The target is the inner membrane protein YjjP from Gammaproteobacteria.

Target sequence: MMMEQAYQRGVTRACVQTALLLLQHGAESTVVVQMAQRLGIALGVESVECALTANAVVITTLSNQHCITTVRKIPIKASICKW

Starting antibody Fv, with heavy chain (HC) and light chain (LC) each numbered sequentially: VH: QVQLQESGPGLVKPSETLSLTCTVSGGSMFSLDGAWGWIRQPPGKGLEWIGSIFLYGGTRYNPSLKSRVTISVDTSKNQFSLKMNSMTAADTAVYYCARGVVLLNIGGRPLVLSFFDYWGQGTLVTVSS VL: QSALTQPPSVSGAPGQRVAISCTGSSANIDDNNYVHWYQQLPRTAPKLLIYGSSIRASGVPDRFSGSQSGTSASLVITGLQPEDEADYFCQSLDYNLKAHVFGTGTKVTVL

Backbone model:
């Protein structure tokens, strides 16, 4: 139980880190969201919600009725999505 | 080198529960990003994924089977197990256990790979009245 | 109903080239969702052959190669040898079903 939440927290952090790295490599926002979601699903969480704002990436994972949210600031140089 | 070996009864009566165990040797099951899976193959037919267990992340099941399948792990014995309820003749198959791998490559392209790199030899389970 | 489509069989003489297709949908094969291939020799367990659509597993001869385009993937065997006679299965992760899907399987016969 405690190890399951630690695992889910680790997956959530991996998803947000992947989103940030994709943004730094110039990926389109739709690709960033898709790949963050696919990583979480491949690692066994039930679903991943990803929101990109002008300043931040927000990732929430759902597993066994438990939600874990991680937020990270987008570095200015990596924010290249046209809006 | 990781090795997997299935064990359990080869004959199951209709409506009974199948119980199989996979013993992992030559390596540890302690991987935070690894998965342990069950795949079956009816005689002369293709492969069907039954489900997987992430050591600390819970289980995923094939939607077509999930109502009657339970996968569990016993890390102290380096084992994971399959239980499948309400067996019928259509469930006659060779049952494999396998190690699932998730790879992430962060280079210039996004890359999420999910595949089975080591397989047990398989065990035939016959459902017979 | 979530299988990747493969031809049931292909054949070739020793030394020839054979190709095996694997066709899916956008839910299970696309530019960022890769196909893996397994070889199943007669009366044996499947063995990982290619992962990431084109990367050979350890010990796999370079006469085996893979590629992917659109919602399809291909496994090519050049210089076909008698020991290549086996069943071959593709596999991907279907992100809509959240389930691993295997191809229908292809029997390679060496004439």
């Amino acid at each position: 139980m405690m190890m399951e939440q630690a695992y889910q927290r680790g997956v959530t952090r991996a998803c947000v880190q992947t989103a940030l790295l994709l943004l730094q490599h110039g990926a389109e926002s739709t690709v960033v969201v898709q790949m963050a979601q696919r990583l979480g699903i491949a690692l066994g969480v039930e679903s991943v919600e990803c929101a990109l704002t002008a300043n931040a990436v927000v990732i929430t994972t759902l597993s066994n009725q438990h939600c874990i949210t991680t937020v990270r600031k987008i570095p200015i140089k990596a924010s290249i999505c046209k809006w | 080198q990781v090795q997997l070996q299935e064990s359990g009864p080869g004959l199951v009566k209709p409506s009974e529960t199948l119980s199989l165990t996979c013993t992992v040797s030559g390596g540890s099951m302690f991987s935070l990003d690894g998965a342990w899976g069950w795949i079956r193959q009816p005689p002369g037919k293709g492969l069907e994924w039954i489900g997987s267990i992430f050591l600390y992340g819970g289980t995923r099941y094939n939607p077509s089977l999930k109502s009657r399948v339970t996968i569990s792990v016993d890390t102290s014995k380096n084992q994971f197990s399959l239980k499948m309820n309400s067996m019928t003749a259509a469930d006659t198959a060779v049952y494999y256990c396998a190690r699932g791998v998730v790879l992430l490559n962060i280079g210039g392209r996004p890359l999420v790979l999910s595949f089975f790199d080591y397989w047990g030899q398989g065990t035939l389970v016959t459902v017979s009245s | 109903q979530s299988a990747l489509t493969q031809p049931p069989s292909v054949s070739g003489a020793p030394g020839q080239r054979v190709a095996i297709s694997c066709t899916g949908s956008s839910a299970n094969i696309d530019d960022n969702n890769y196909v893996h291939w397994y070889q199943q020799l007669p009366r044996t367990a499947p063995k990982l052959l290619i992962y990431g659509s084109s990367i050979r597993a350890s010990g796999v001869p370079d006469r085996f190669s893979g590629s992917q385009s659109g919602t399809s993937a291909s496994l090519v065997i050049t210089g076909l040898q008698p020991e290549d006679e086996a069943d071959y299965f593709c596999q991907s992760l279907d992100y809509n079903l959240k389930a691993h899907v295997f191809g229908t399987g292809t029997k390679v016969t060496v004439l």

All structures and binding effects here come from computation, and none has been measured.

Is a variant with HC Phe54 to Tyr, Tyr56 to Gly, Gly58 to Arg and Phe115 to Tyr a gain or a loss for binding?

Result: A predicted gain, and this becomes the parent sequence. In CDR-H2, HC Tyr54 keeps its hold on target Leu43 and Gly44 and adds Tyr7. HC Arg58 reaches where glycine could not, hydrogen bonding to target Asn64 and the Gly44 backbone. HC Gly56 largely gives up target Met3 and Tyr7, but HC Leu32 and Leu55 now meet Tyr7. HC position 115 stays out of contact. No single mutation can take the credit.

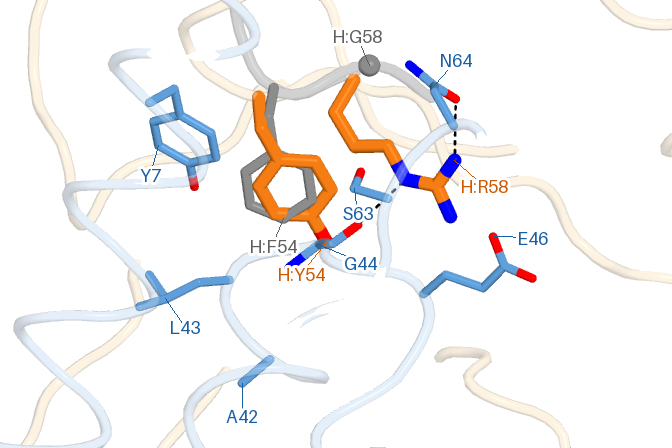
HC Phe54 to Tyr and Gly58 to Arg near target Tyr7, Leu43, Gly44 and Asn64, with old side chains gray, new ones orange and target residues blue. These views use one predicted model apiece and draw its polar contacts as dashes; the discussion ignores those that don't recur across predictions.

If HC Arg58 became Lys and HC Pro110 became Arg, would binding suffer?

Result: Yes, predicted binding suffers badly, and the parent stays. HC Arg58 bonds to target Gly44 and Asn64, while HC Pro110, in CDR-H3, rests on target Leu22. The variant cannot be placed reliably, so its contacts are unknown. A charge facing leucine is one plausible cause.

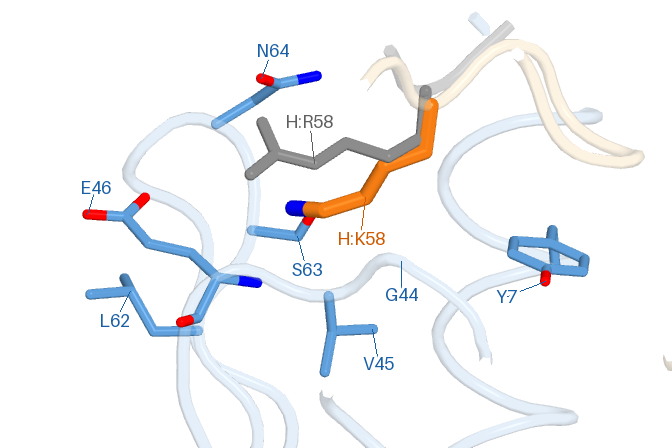
HC Arg58 to Lys, overlaid on the parent's pose near target Gly44 and Asn64.

Should we worry about HC Tyr54 to Trp with LC Tyr95 to Leu?

Result: Yes, binding is predicted to worsen sharply, so both are dropped. In the parent, HC Tyr54 meets target Tyr7, Leu43 and Gly44, and LC Tyr95, in CDR-L3, covers target Arg38 and Ile41. No dependable complex emerges. Tryptophan may be too bulky, or leucine may cover less than a flat ring.

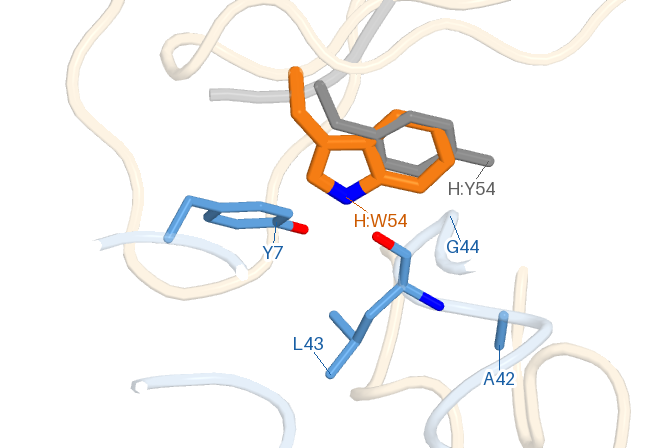
HC Tyr54 to Trp, overlaid on the parent's pose beside target Tyr7, Leu43 and Gly44.

Are HC Gly34 to Ile and Leu111 to Lys likely to hurt the interaction?

Result: No, they are predicted to help, and both join the parent sequence. Neither position, in CDR-H1 and CDR-H3 respectively, touches the target steadily before or after. HC Arg58 even loses its bond to target Asn64, and HC Arg60 its packing against target Gly44. The contacts do not explain the gain.

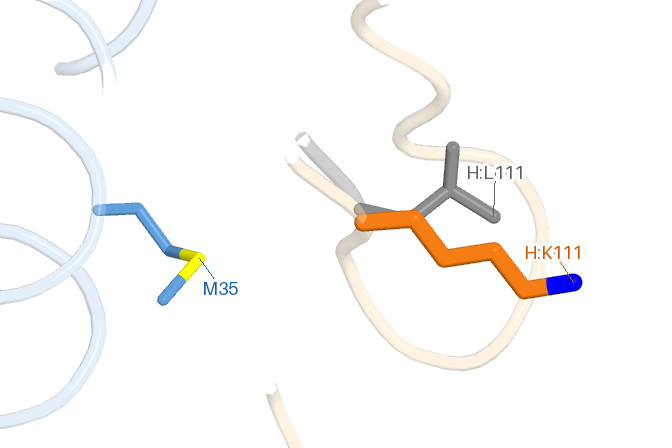
HC Leu111 to Lys, with target Met35.

What do HC Leu55 to Glu and LC Asp31 to Gly do to the interaction?

Result: Nothing notable is predicted, and the parent stays. HC Glu55 lies against target Tyr7 as leucine does, perhaps using its carbon stem while the charge stays solvated. LC position 31 has no steady contact either way.

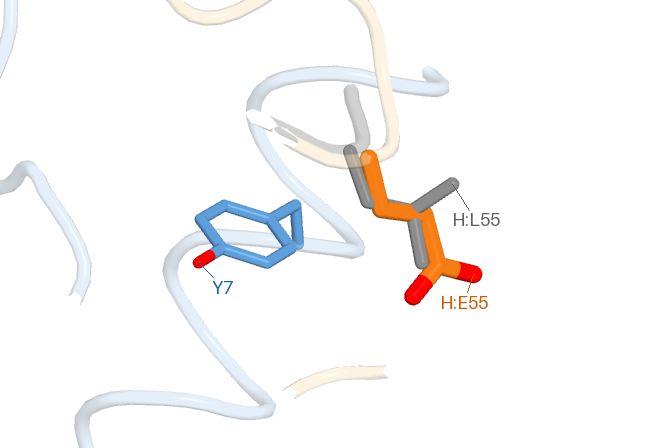
HC Leu55 to Glu beside target Tyr7.

Does a variant with HC Val102 to Trp and LC Asp30 to Tyr lose or gain affinity?

Result: It loses a great deal of predicted affinity and is set aside. HC Val102, in CDR-H3, sits against target Ala42 and Leu43, where tryptophan may not fit. LC Asp30, in CDR-L1, forms a salt bridge with target Arg38 that tyrosine cannot make. The variant's placement is too uncertain to tell which matters.

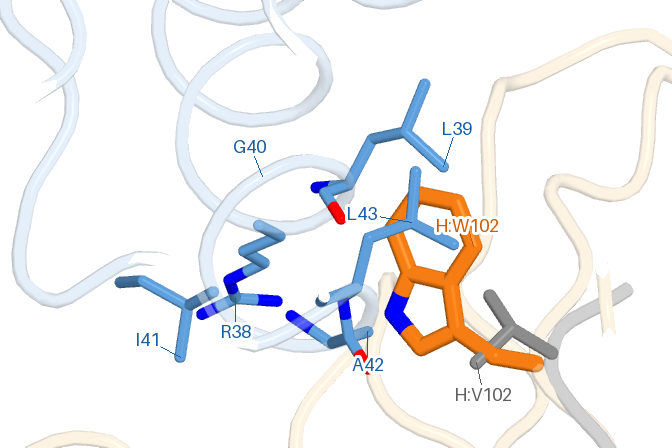
HC Val102 to Trp, overlaid on the parent's pose near target Ala42 and Leu43.

Do HC Leu104 to Phe and Pro110 to Leu amount to a gain or a loss?

Result: Seemingly neither; the prediction is a wash, and the parent stays. In CDR-H3, HC position 104 trades target Thr18 for Ala14 and Leu39, while HC position 110 keeps target Leu22 but releases Met35. HC Ile106 also leaves target Leu21. This greasy surface appears to accept more than one nonpolar arrangement.

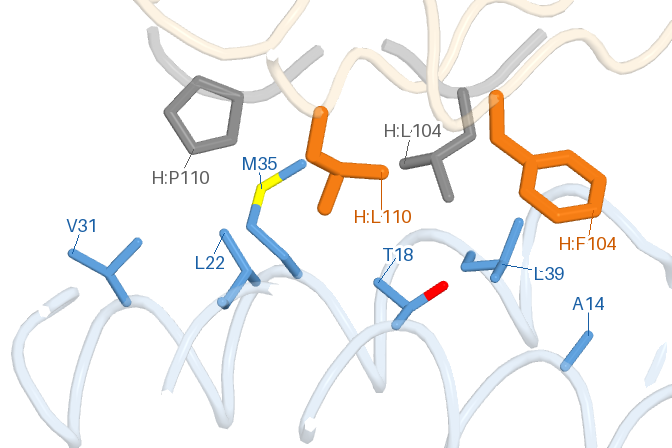
HC Leu104 to Phe and Pro110 to Leu among target Ala14, Thr18, Leu22, Met35 and Leu39.

With LC Asp30 to Gln and Lys98 to Thr, would binding suffer?

Result: Yes, severely in the prediction, and neither is kept. Glutamine lacks the charge that pairs LC Asp30 with target Arg38. Threonine probably lacks the reach of LC Lys98, which lies along target Ile41 and bonds to the Glu46 backbone. These are inferences from the parent, since the variant has no trustworthy placement.

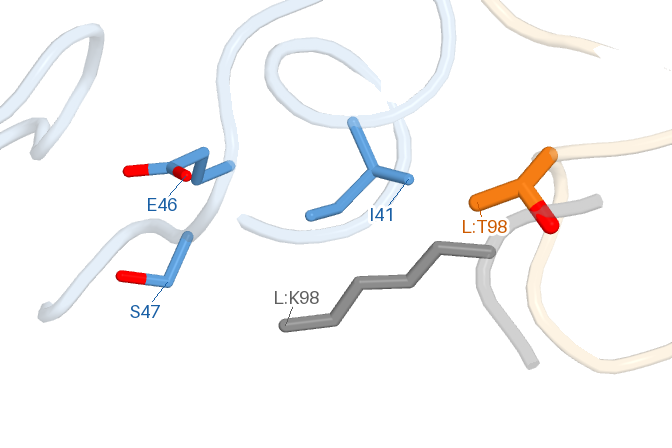
LC Lys98 to Thr near target Ile41 and Glu46.

Are HC Leu32 to Ser and Arg60 to Asp cause for concern?

Result: Yes, binding is predicted to worsen, so the parent stays. HC Leu32 sits on Gly10 and Val11 of a target helix, whereas serine only grazes Tyr7 and Leu43. HC Arg60 bonds to the target Val45 backbone, whereas aspartate merely brushes Ile41 and Gly44. Its negative charge may also sit poorly near target Glu46.

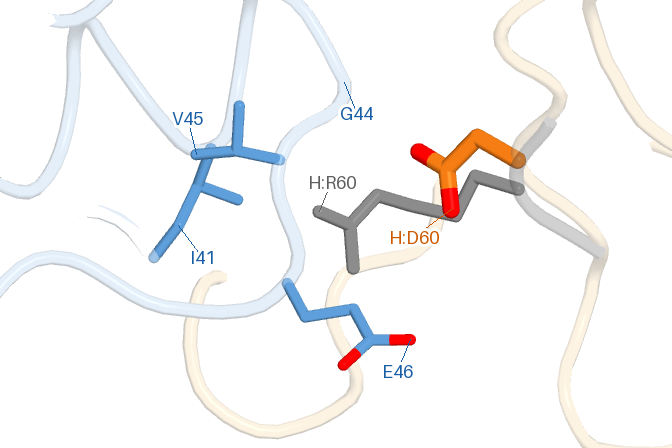
HC Arg60 to Asp near target Ile41, Gly44, Val45 and Glu46.

Is HC Tyr54 to Phe with LC Leu93 to Ile likely to hurt the interaction?

Result: Yes, the prediction is that it hurts, and both are dropped. HC Phe54 keeps target Leu43 and Gly44 and picks up Tyr7, but lacks the hydrogen bond that tyrosine makes to the Ala42 backbone. LC Ile93 still touches target Ala42, though its branching nearer the backbone may fit less well. The pair does not isolate the cause.

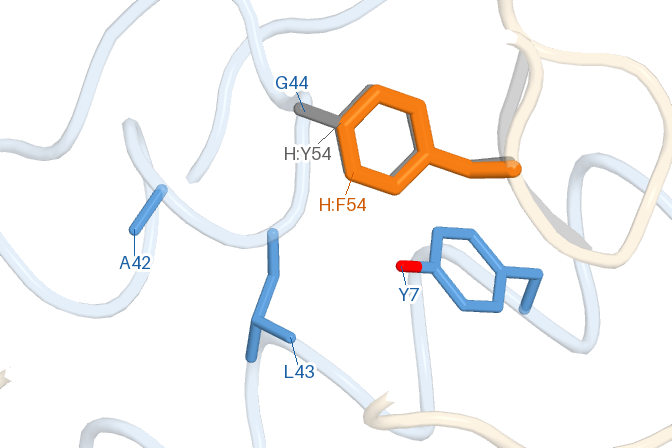
HC Tyr54 to Phe beside target Tyr7, Ala42, Leu43 and Gly44.

What is the effect of LC Tyr34 to Pro and Ser54 to Thr on the interaction?

Result: They tighten the modelled interaction, and both enter the parent sequence. These CDR-L1 and CDR-L2 positions have no steady target contact before or after. Elsewhere, HC Val112 gains contact with target Arg38, while LC Asn32 loses a backbone hydrogen bond to it. Proline could be reshaping its loop, but the contacts offer no clear explanation.

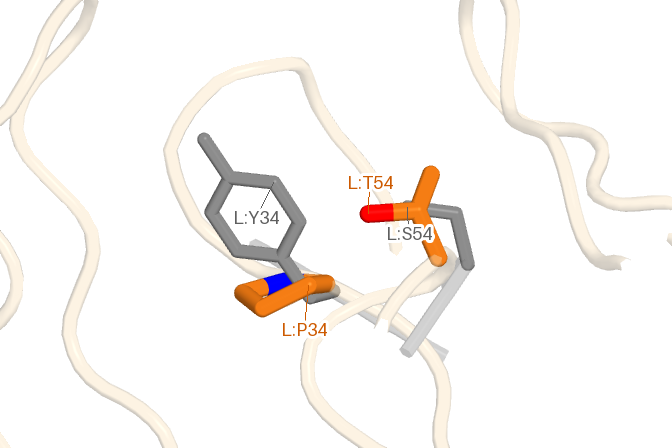
LC Tyr34 to Pro and Ser54 to Thr, with no target residue close enough to draw.

On this parent, do HC Leu55 to Glu and LC Asp31 to Gly lose or gain affinity?

Result: Neither gain nor loss is predicted, so they are again left out. HC Glu55 still meets target Tyr7, and LC Gly31 makes no steady contact. HC Tyr54 shifts its packing from target Ala42 to Tyr7, and HC Arg58 regains its bond to target Asn64, with no net benefit.

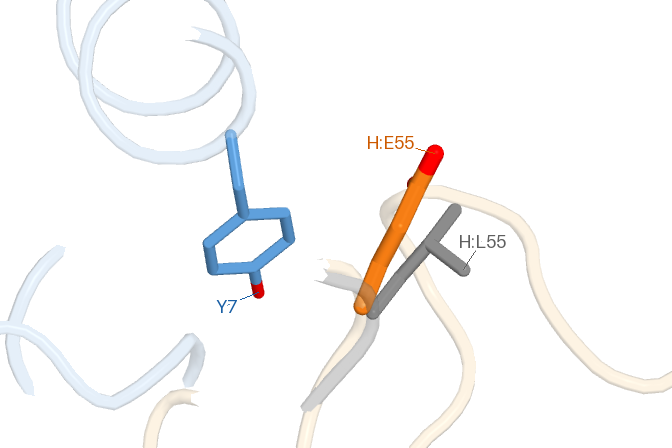
HC Leu55 to Glu next to target Tyr7.

Are HC Leu32 to Ser and Arg60 to Asn a gain or a loss for binding?

Result: A wash in the prediction, and the parent stays. HC Ser32 again gives up target Gly10 and Val11, while HC Asn60 touches target Gly44 as arginine does. Since serine is tolerated here, the earlier loss points toward HC Asp60 and its charge, although the parent has changed in between.

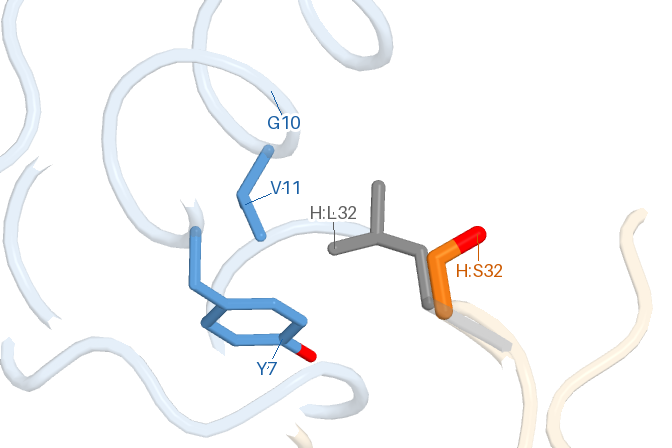
HC Leu32 to Ser near target Tyr7, Gly10 and Val11.

If HC Leu55 became Glu and HC Ser114 became Leu, would binding suffer?

Result: Yes, predicted binding suffers, and neither is kept. HC Glu55 holds its contact with target Tyr7. In CDR-H3, HC Leu114 presses on target Ala42, which serine only skims, and HC Leu32 loses target Gly10. Because HC Glu55 appears in neutral variants, crowding by leucine is the likelier cause. An added contact need not be an improvement.

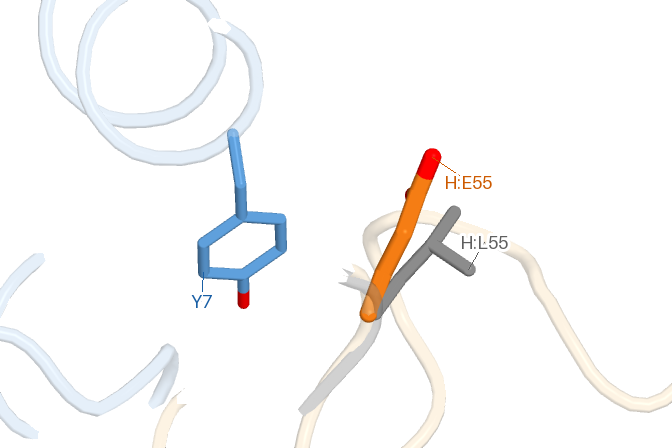
HC Leu55 to Glu alongside target Tyr7.

Need we worry about HC Leu55 to Trp with LC Asn32 to Gln?

Result: No, they seem to leave predicted binding alone, and the parent stays. HC Trp55 spreads beyond target Tyr7 to Met3 and Ala6. The longer LC Gln32 keeps target Met35 and adds a hydrogen bond to Gln34. Meanwhile HC Tyr54 loses its packing against target Ala42, which may offset these additions.

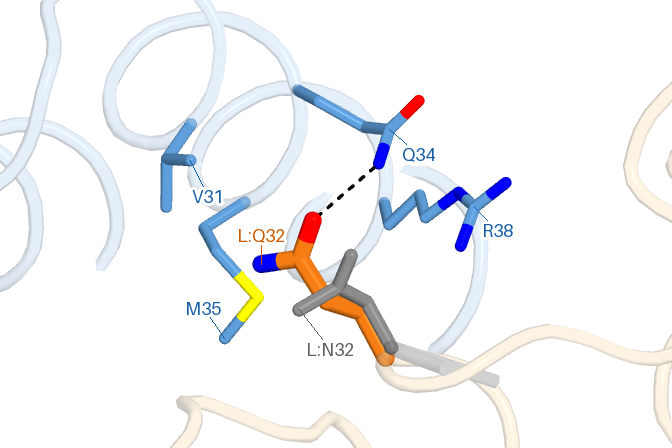
LC Asn32 to Gln near target Gln34 and Met35.

Are HC Tyr54 to Phe and LC Tyr95 to Phe likely to hurt the interaction?

Result: No, the modelled interaction stays about the same, and the parent is retained. HC Phe54 loses the bond to the target Ala42 backbone but still covers Ala42, Leu43 and Gly44. LC Phe95 still covers target Arg38 and Ile41. The rings seem to matter more than their hydroxyls, which casts suspicion on LC Ile93 in the earlier pairing with HC Phe54.

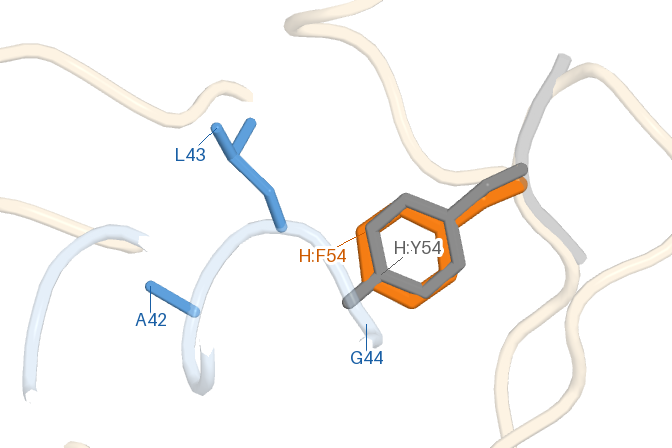
HC Tyr54 to Phe against target Ala42, Leu43 and Gly44.

What do HC Leu32 to Glu, Arg58 to Ser and Ile106 to Arg, together with LC Leu93 to Trp, do to the interaction?

Result: They greatly loosen the predicted interaction, and all are dropped. HC Glu32 leaves target Gly10 and Val11, and HC Arg106 sets a charged side chain against target Leu21. LC Trp93 loses target Ala42 and only grazes Ile41. HC position 58 makes just faint contacts before and after. Charge on nonpolar surfaces and excess bulk are both plausible causes.

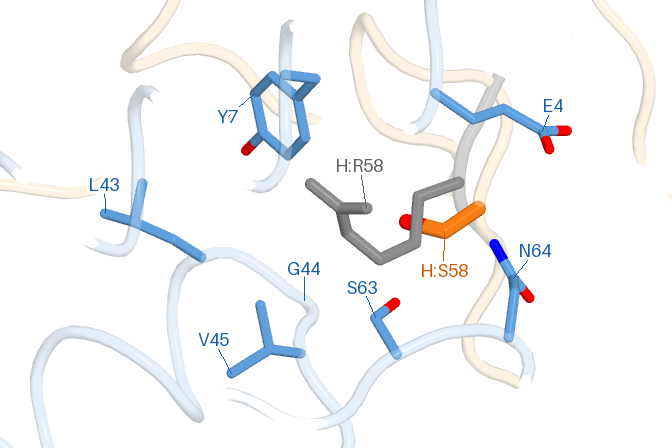
HC Arg58 to Ser near target Tyr7, Gly44 and Asn64.

Do HC Val112 to His and LC Tyr95 to Glu lose or gain affinity relative to the parent sequence?

Result: Predicted affinity falls steeply, and the parent stays. HC Val112 nestles against target Met35, Arg38 and Leu39, a setting that may reject the larger, more polar histidine. LC Glu95 could in principle pair with target Arg38, but removes the ring covering it and Ile41. No reliable complex is obtained to check either idea.

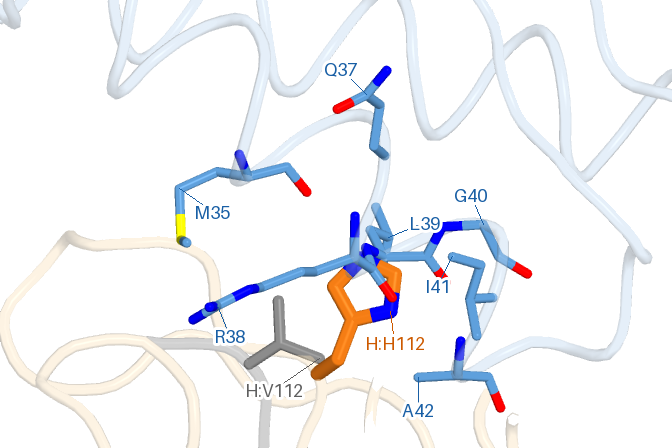
HC Val112 to His, overlaid on the parent's pose near target Met35, Arg38 and Leu39.

The best design is this parent sequence, predicted to bind far better than the start and with a confidently modelled interface. It carries HC Ile34, Tyr54, Gly56, Arg58, Lys111 and Tyr115, plus LC Pro34 and Thr54.

Final sequence: VH: QVQLQESGPGLVKPSETLSLTCTVSGGSMFSLDIAWGWIRQPPGKGLEWIGSIYLGGRTRYNPSLKSRVTISVDTSKNQFSLKMNSMTAADTAVYYCARGVVLLNIGGRPKVLSYFDYWGQGTLVTVSS VL: QSALTQPPSVSGAPGQRVAISCTGSSANIDDNNPVHWYQQLPRTAPKLLIYGSTIRASGVPDRFSGSQSGTSASLVITGLQPEDEADYFCQSLDYNLKAHVFGTGTKVTVL

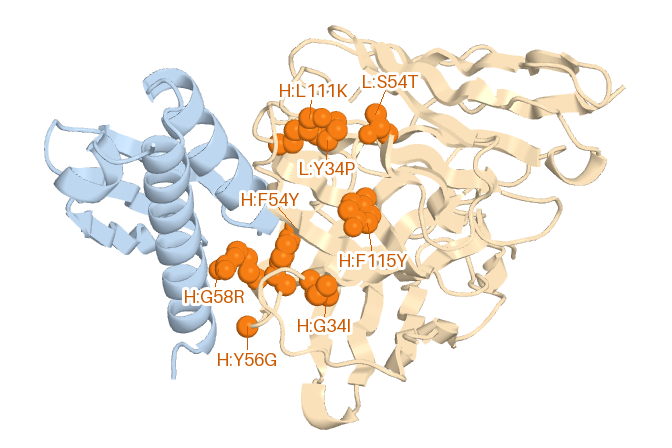
The whole final complex, with the target pale blue, the binder pale orange and side chains that differ from the start as orange spheres.

The predictions favor close, mostly nonpolar coverage of the target from Met35 to Gly44. That means compact aliphatic side chains at HC 102 and 112, leucine at LC 93, and tyrosine or phenylalanine at HC 54 and LC 95. They also favor keeping LC Asp30 opposite target Arg38, LC Lys98 along target Ile41, and nonpolar residues at HC 104, 106 and 110 facing target Thr18, Leu21 and Leu22. HC 55 is permissive, and positions without steady contact are worth exploring.

The predictions disfavor extra bulk around target Ala42 and Leu43, charges facing target Leu21 and Leu22, aspartate at HC 60, and loss of the LC 95 ring or the Arg38 salt bridge. Since every variant combines mutations, each preference remains an inference.